# Mutating a minibinder against KaiB

The target is the circadian clock protein KaiB from Selenomonadales.

Target sequence: MDELANVDYDYDQAATDPVNKYVLQLYIAGSTPRSQRAVINVQKICRESLTNFYELQVIDIFQQPFLAKAEQIFAVPTLIKKLPIPKRLFIGDMSDTETILASLE

Starting binder sequence: SEVFKLYELMGKLDIFLDSDEEEKKKILSKREGKAILEGYKLYKKIEKIANNGSEEEKEEIYKELVKIRKKVLNQ

All structures and outcomes here are computational predictions, not measurements, and real binding may differ.

## 1. Positions 7, 17 and 69

With Y to L at position 7, L to Y at 17 and R to E at 69, the binder is predicted to be far weaker than the starting design, our first reference. It cannot be placed reliably on KaiB. The original Y7 rests against target I61, F62, P65 and A68 and hydrogen-bonds to the target backbone. Leucine lacks its ring and hydroxyl, although any of the three mutations could be responsible.

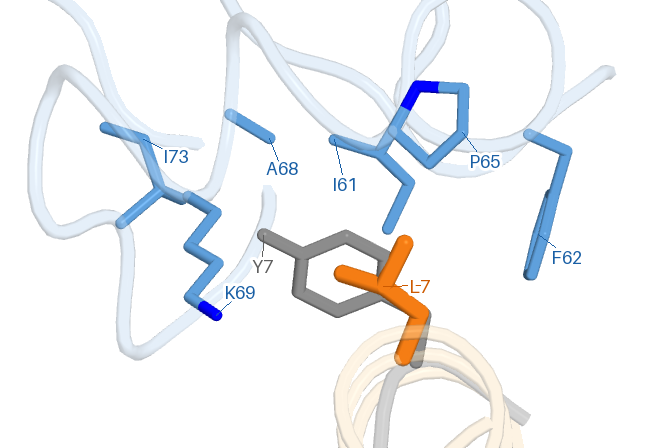
Y to L at position 7 near target I61, F62, P65 and A68, with the old side chain gray, the new orange and target residues blue. These views use one predicted model apiece and draw its polar contacts as dashes; the text goes by what most predictions agree on, which may be fewer bonds.

## 2. Position 50

The predicted binding call for A to D at position 50 is a loss. The loop alanine touches target I91, whereas aspartate finds no lasting contact, and binder N51 loses its hydrogen bond to that residue's backbone. A charge probably suits this nonpolar spot poorly.

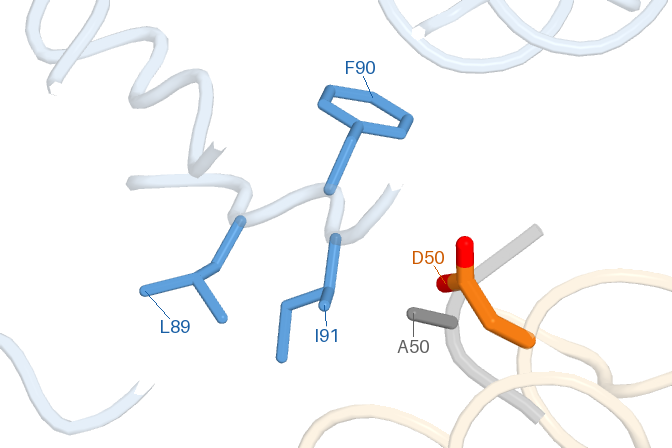
A to D at position 50 near target L89, F90 and I91, with the old binder overlaid on the new pose.

## 3. Position 10

It would seem that M to L at position 10 leaves predicted affinity higher, making this the new reference. In the first helix, methionine reaches target I73, F74, A75 and V76, while leucine meets I61, F74 and A75. The less flexible leucine may fit this hydrophobic patch at a lower entropic cost.

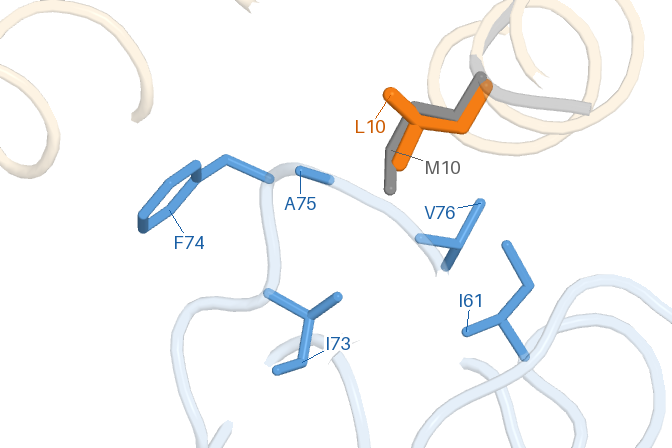
M to L at position 10 among target I61, I73, F74, A75 and V76.

## 4. Positions 7, 50 and 73

The modeled complex suggests that Y to H at position 7, A to Q at 50 and L to Y at 73 together loosen binding. Binder H7 keeps target I61, F62 and P65 but loses A68, and its backbone hydrogen bond moves from target K69 to I61. Binder Q50 only grazes the strand around target I91, and binder Y73 finds no partner. Poorer packing at 7 or 50 could explain the result.

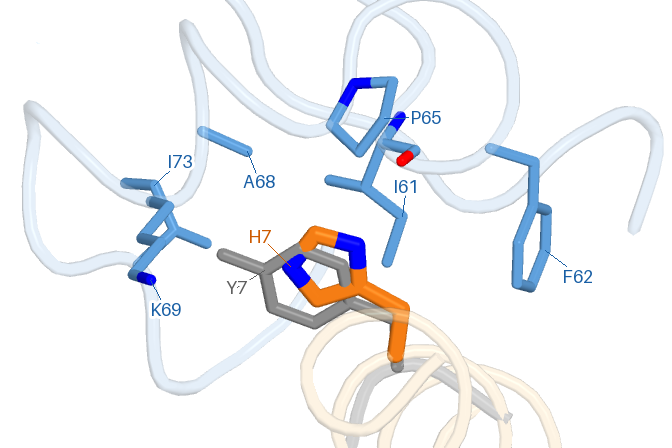
Y to H at position 7 near target I61, F62, P65, A68 and K69.

## 5. Positions 7, 8 and 66

Carrying Y to V at position 7, E to R at 8 and V to Y at 66, this design is a weaker predicted binder than the reference. Binder V7 loses target A68 and the hydrogen bond to target K69. The other two positions hardly engage KaiB before or after, so the missing tyrosine is the likeliest cause.

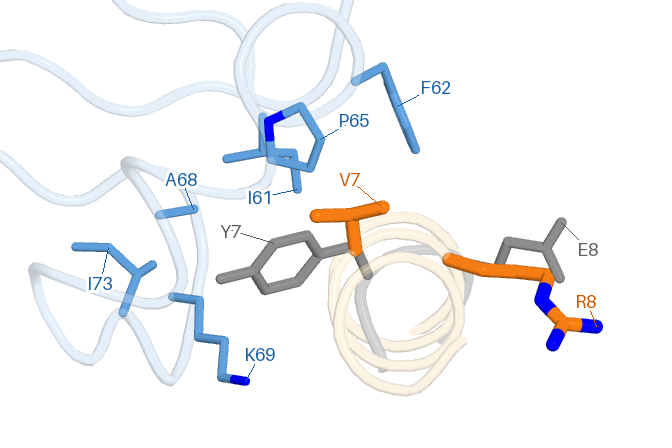
Y to V at position 7 and E to R at 8 near target I61, F62 and P65.

## 6. Positions 3, 39 and 47

For V to I at position 3, G to A at 39 and E to K at 47, the computed call is a gain, and all three are carried forward. Binder residues 3 and 47 keep their partners, target K69 and I91, while binder L6 gains target F74. Binder A39 has no steady contact but may stabilize its helix, as alanine often does relative to glycine. The credit cannot be divided.

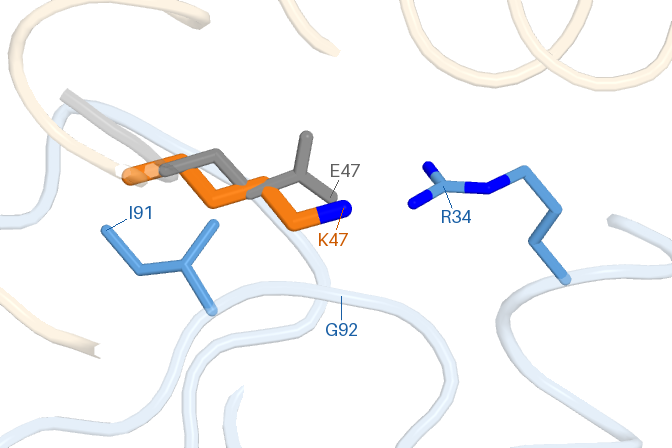
E to K at position 47 near target R34, I91 and G92.

## 7. Positions 62 and 68

Y to E at position 62 with I to L at 68 seems to leave predicted affinity about where it was, so the reference stays. Binder Y62 lies against target Q72, K87 and L89, whereas glutamate merely brushes Q72. Position 68 stays off the interface. The tyrosine's contacts appear dispensable.

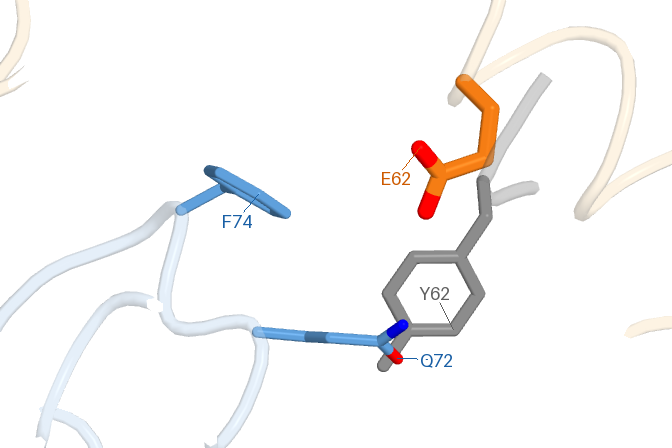
Y to E at position 62 near target Q72 and F74, with the old binder overlaid on the new pose.

## 8. Positions 50, 62 and 69

The model suggests that A to I at position 50, Y to E at 62 and R to I at 69 change binding little, and none is kept. Binder I50 retains target L89 and I91. Binder E62 forms a salt bridge with target K69 and touches F74, while binder I69 makes no steady contact. Losses elsewhere, including binder N51's hydrogen bond, may offset the bridge.

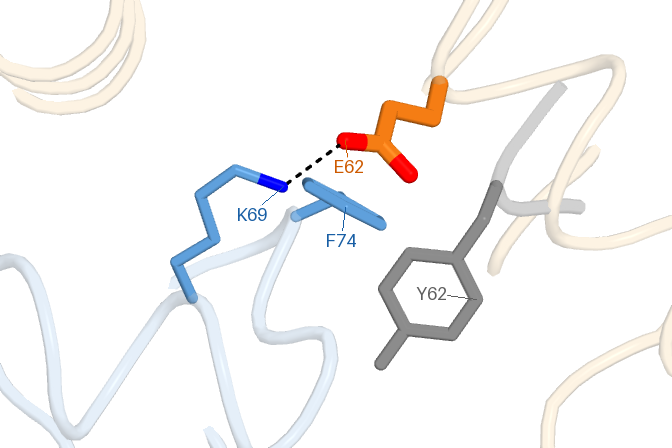
Y to E at position 62 near target K69 and F74, with the old binder overlaid on the new pose.

## 9. Positions 8, 10 and 58

A design with E to I at position 8, L to E at 10 and K to D at 58 is predicted to bind far more weakly. No dependable complex emerges. In the reference, binder L10 sits against target F74 and A75, where burying a charge should be costly. That seems a likelier cause than mutating peripheral position 8 or placing an acid near target R88 at position 58.

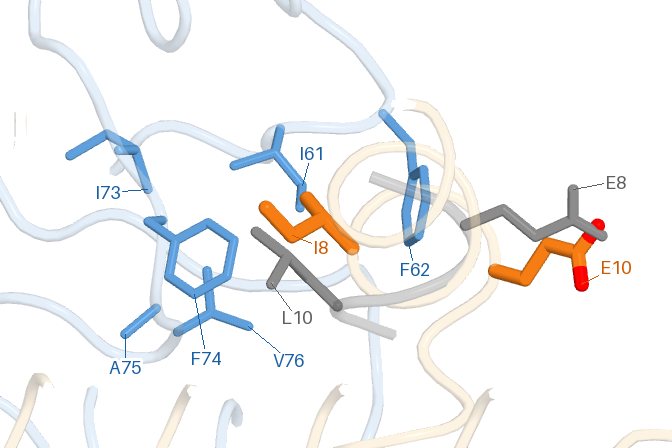
L to E at position 10 and E to I at 8, overlaid on the reference pose near target F62, F74 and A75.

## 10. Positions 51 and 55

The computed call for N to R at position 51 with E to H at 55 is a loss. Binder N51 touches target F90 and hydrogen-bonds to the I91 backbone, whereas arginine only skims L89. Binder residue 55 trades a salt bridge with target R88 for a hydrogen bond to Q72. Both mutations plausibly weaken the hold on this strand.

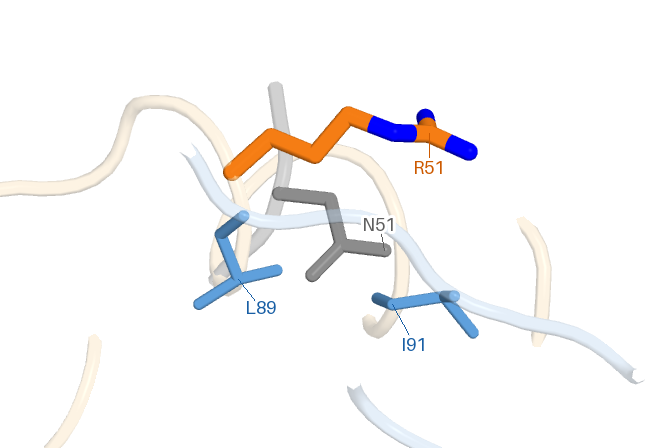
N to R at position 51 near target L89 and I91, with the old binder overlaid on the new pose.

## 11. Positions 4, 62 and 69

F to I at position 4, Y to E at 62 and R to I at 69 appear to raise predicted affinity, giving a new reference. Binder residue 4 lets go of target P65, and binder I69 has no partner. Binder E62 pairs with target K69, and binder Y7 gains a hydrogen bond to the target I73 backbone. Both bonds also appear in design 8, which mutates position 50 instead of 4, so they alone do not explain the gain.

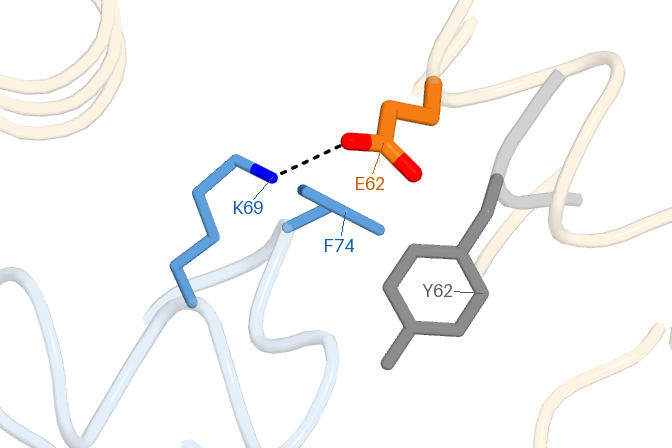
Y to E at position 62 near target K69 and F74, with the old binder overlaid on the new pose.

## 12. Positions 8, 17 and 62

In the modeled complex, E to D at position 8, L to F at 17 and E to L at 62 loosen binding. Binder L62 keeps target F74 but cannot form the salt bridge with K69. Binder F17 still meets target R34, though neighboring D18 loses its packing there, and binder D8 stays peripheral. The lost charge or the bulkier ring could be responsible.

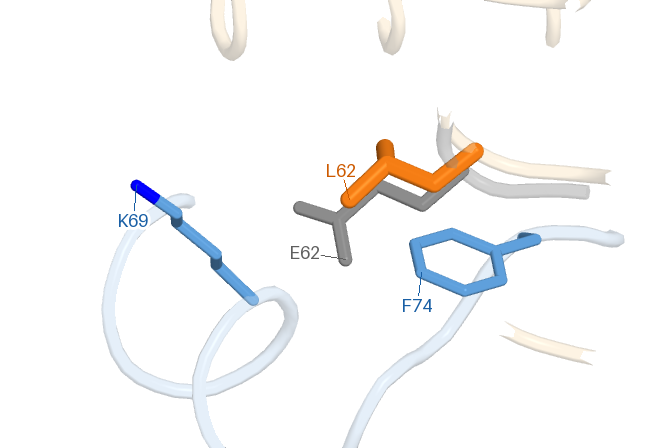
E to L at position 62 near target K69 and F74.

## 13. Positions 35 and 40

With A to L at position 35 and Y to E at 40, the design is a stronger predicted binder and becomes the reference. Neither position, both in the third helix, steadily contacts KaiB before or after. Binder I4 gains target P65 and binder D14 packs against target T32, while binder E62 loses its salt bridge. The contacts offer no clear explanation, so the effect may be indirect.

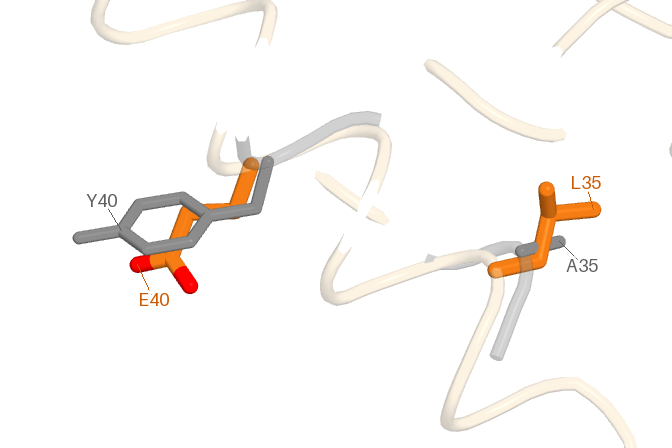
A to L at position 35 and Y to E at 40, with no target residue close enough to draw.

## 14. Positions 47 and 50

The predicted call for K to M at position 47 with A to S at 50 is a loss. Binder residue 47 still touches target I91, and residue 50 remains at the fringe of target L89 and I91. Binder I4 slips off target P65, but such small differences leave the result unexplained.

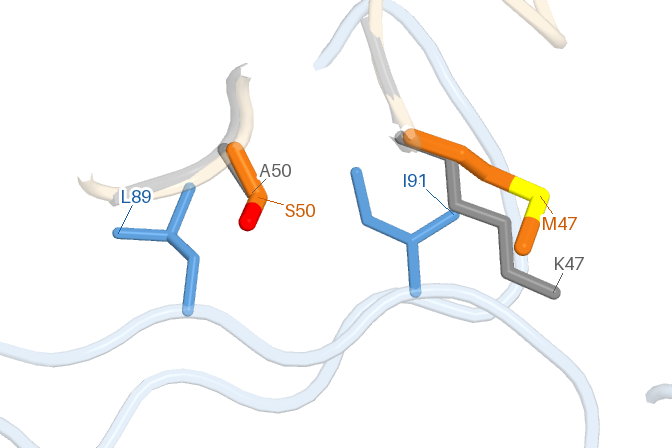
K to M at position 47 and A to S at 50 near target L89 and I91.

## 15. Position 8

E to D at position 8 seems to leave predicted affinity essentially unchanged and is not kept. Both acids only graze target F62. This suggests that the loss in design 12 comes from position 17 or 62.

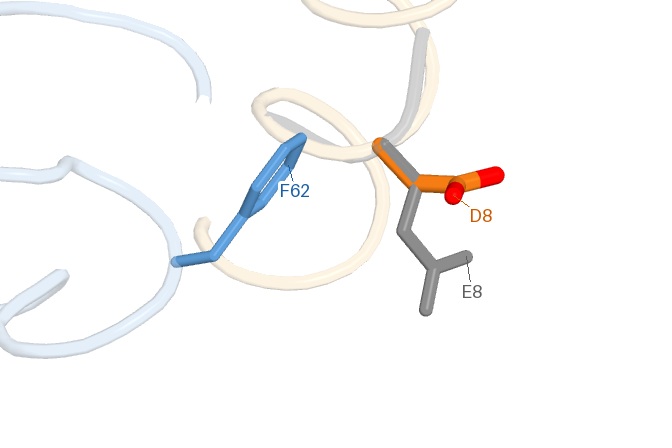
E to D at position 8 near target F62.

## 16. Positions 3, 8 and 14

The model suggests that I to W at position 3, E to L at 8 and D to H at 14 loosen binding. Binder W3 adds target P65, and binder L8 stays marginal. Binder H14 keeps hydrogen bonds to target T32 and S35 and touches more residues, but replaces the salt bridge to target R34 with a hydrogen bond. The wider contact may not repay the lost charge.

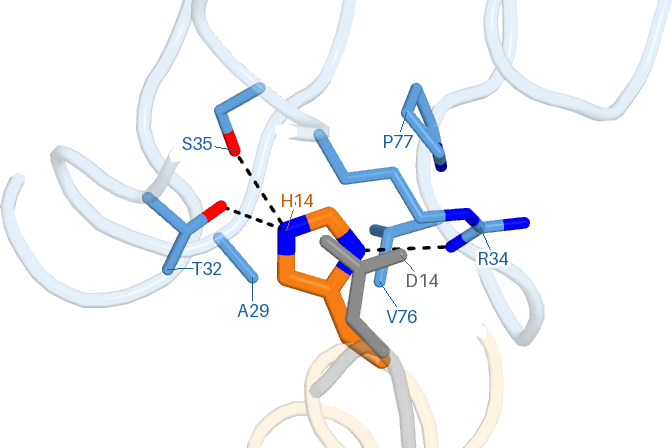
D to H at position 14 among target A29, T32, R34, S35, V76 and P77.

## What KaiB wants from a binder

Design 13 is the best overall, with a confidently modeled interface and far better predicted binding than the start.

Final binder sequence: SEIIKLYELLGKLDIFLDSDEEEKKKILSKREGKLILEAEKLYKKIKKIANNGSEEEKEEIEKELVKIIKKVLNQ

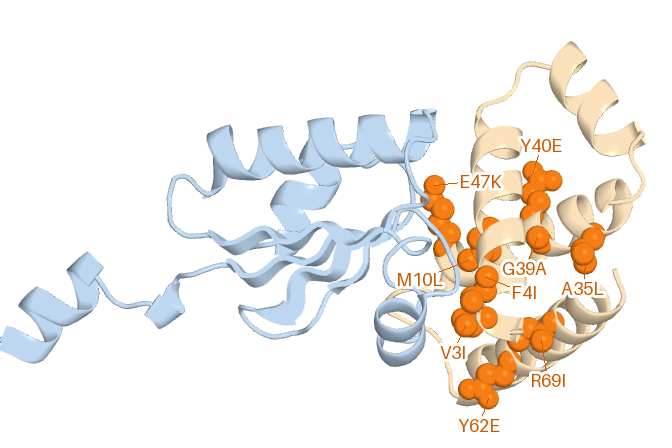
The final complex, with KaiB pale blue, the binder pale orange and mutated side chains as orange spheres.

The predictions favor a hydrophobic center anchored by the binder's first helix. Tyrosine at position 7 covers target I61, F62, P65 and A68 while hydrogen-bonding to the backbone, and every design that replaces it fares worse. Leucine is preferred to methionine at position 10, joining binder L6, I46 and L65 around target F74.

At the edges, the favored designs keep acidic binder D14 and D18 opposite target R34 and R37, with binder Y43 also hydrogen-bonding to R34. Binder N51 hydrogen-bonds to the backbone of the target strand containing L89 and I91, while nonpolar side chains are tolerated at binder position 50.

The predictions argue against aspartate at position 50 and, less directly, against a charge at 10 or the removal of D14 or N51. Added contacts alone do not ensure better predicted binding, and positions away from the interface can matter too.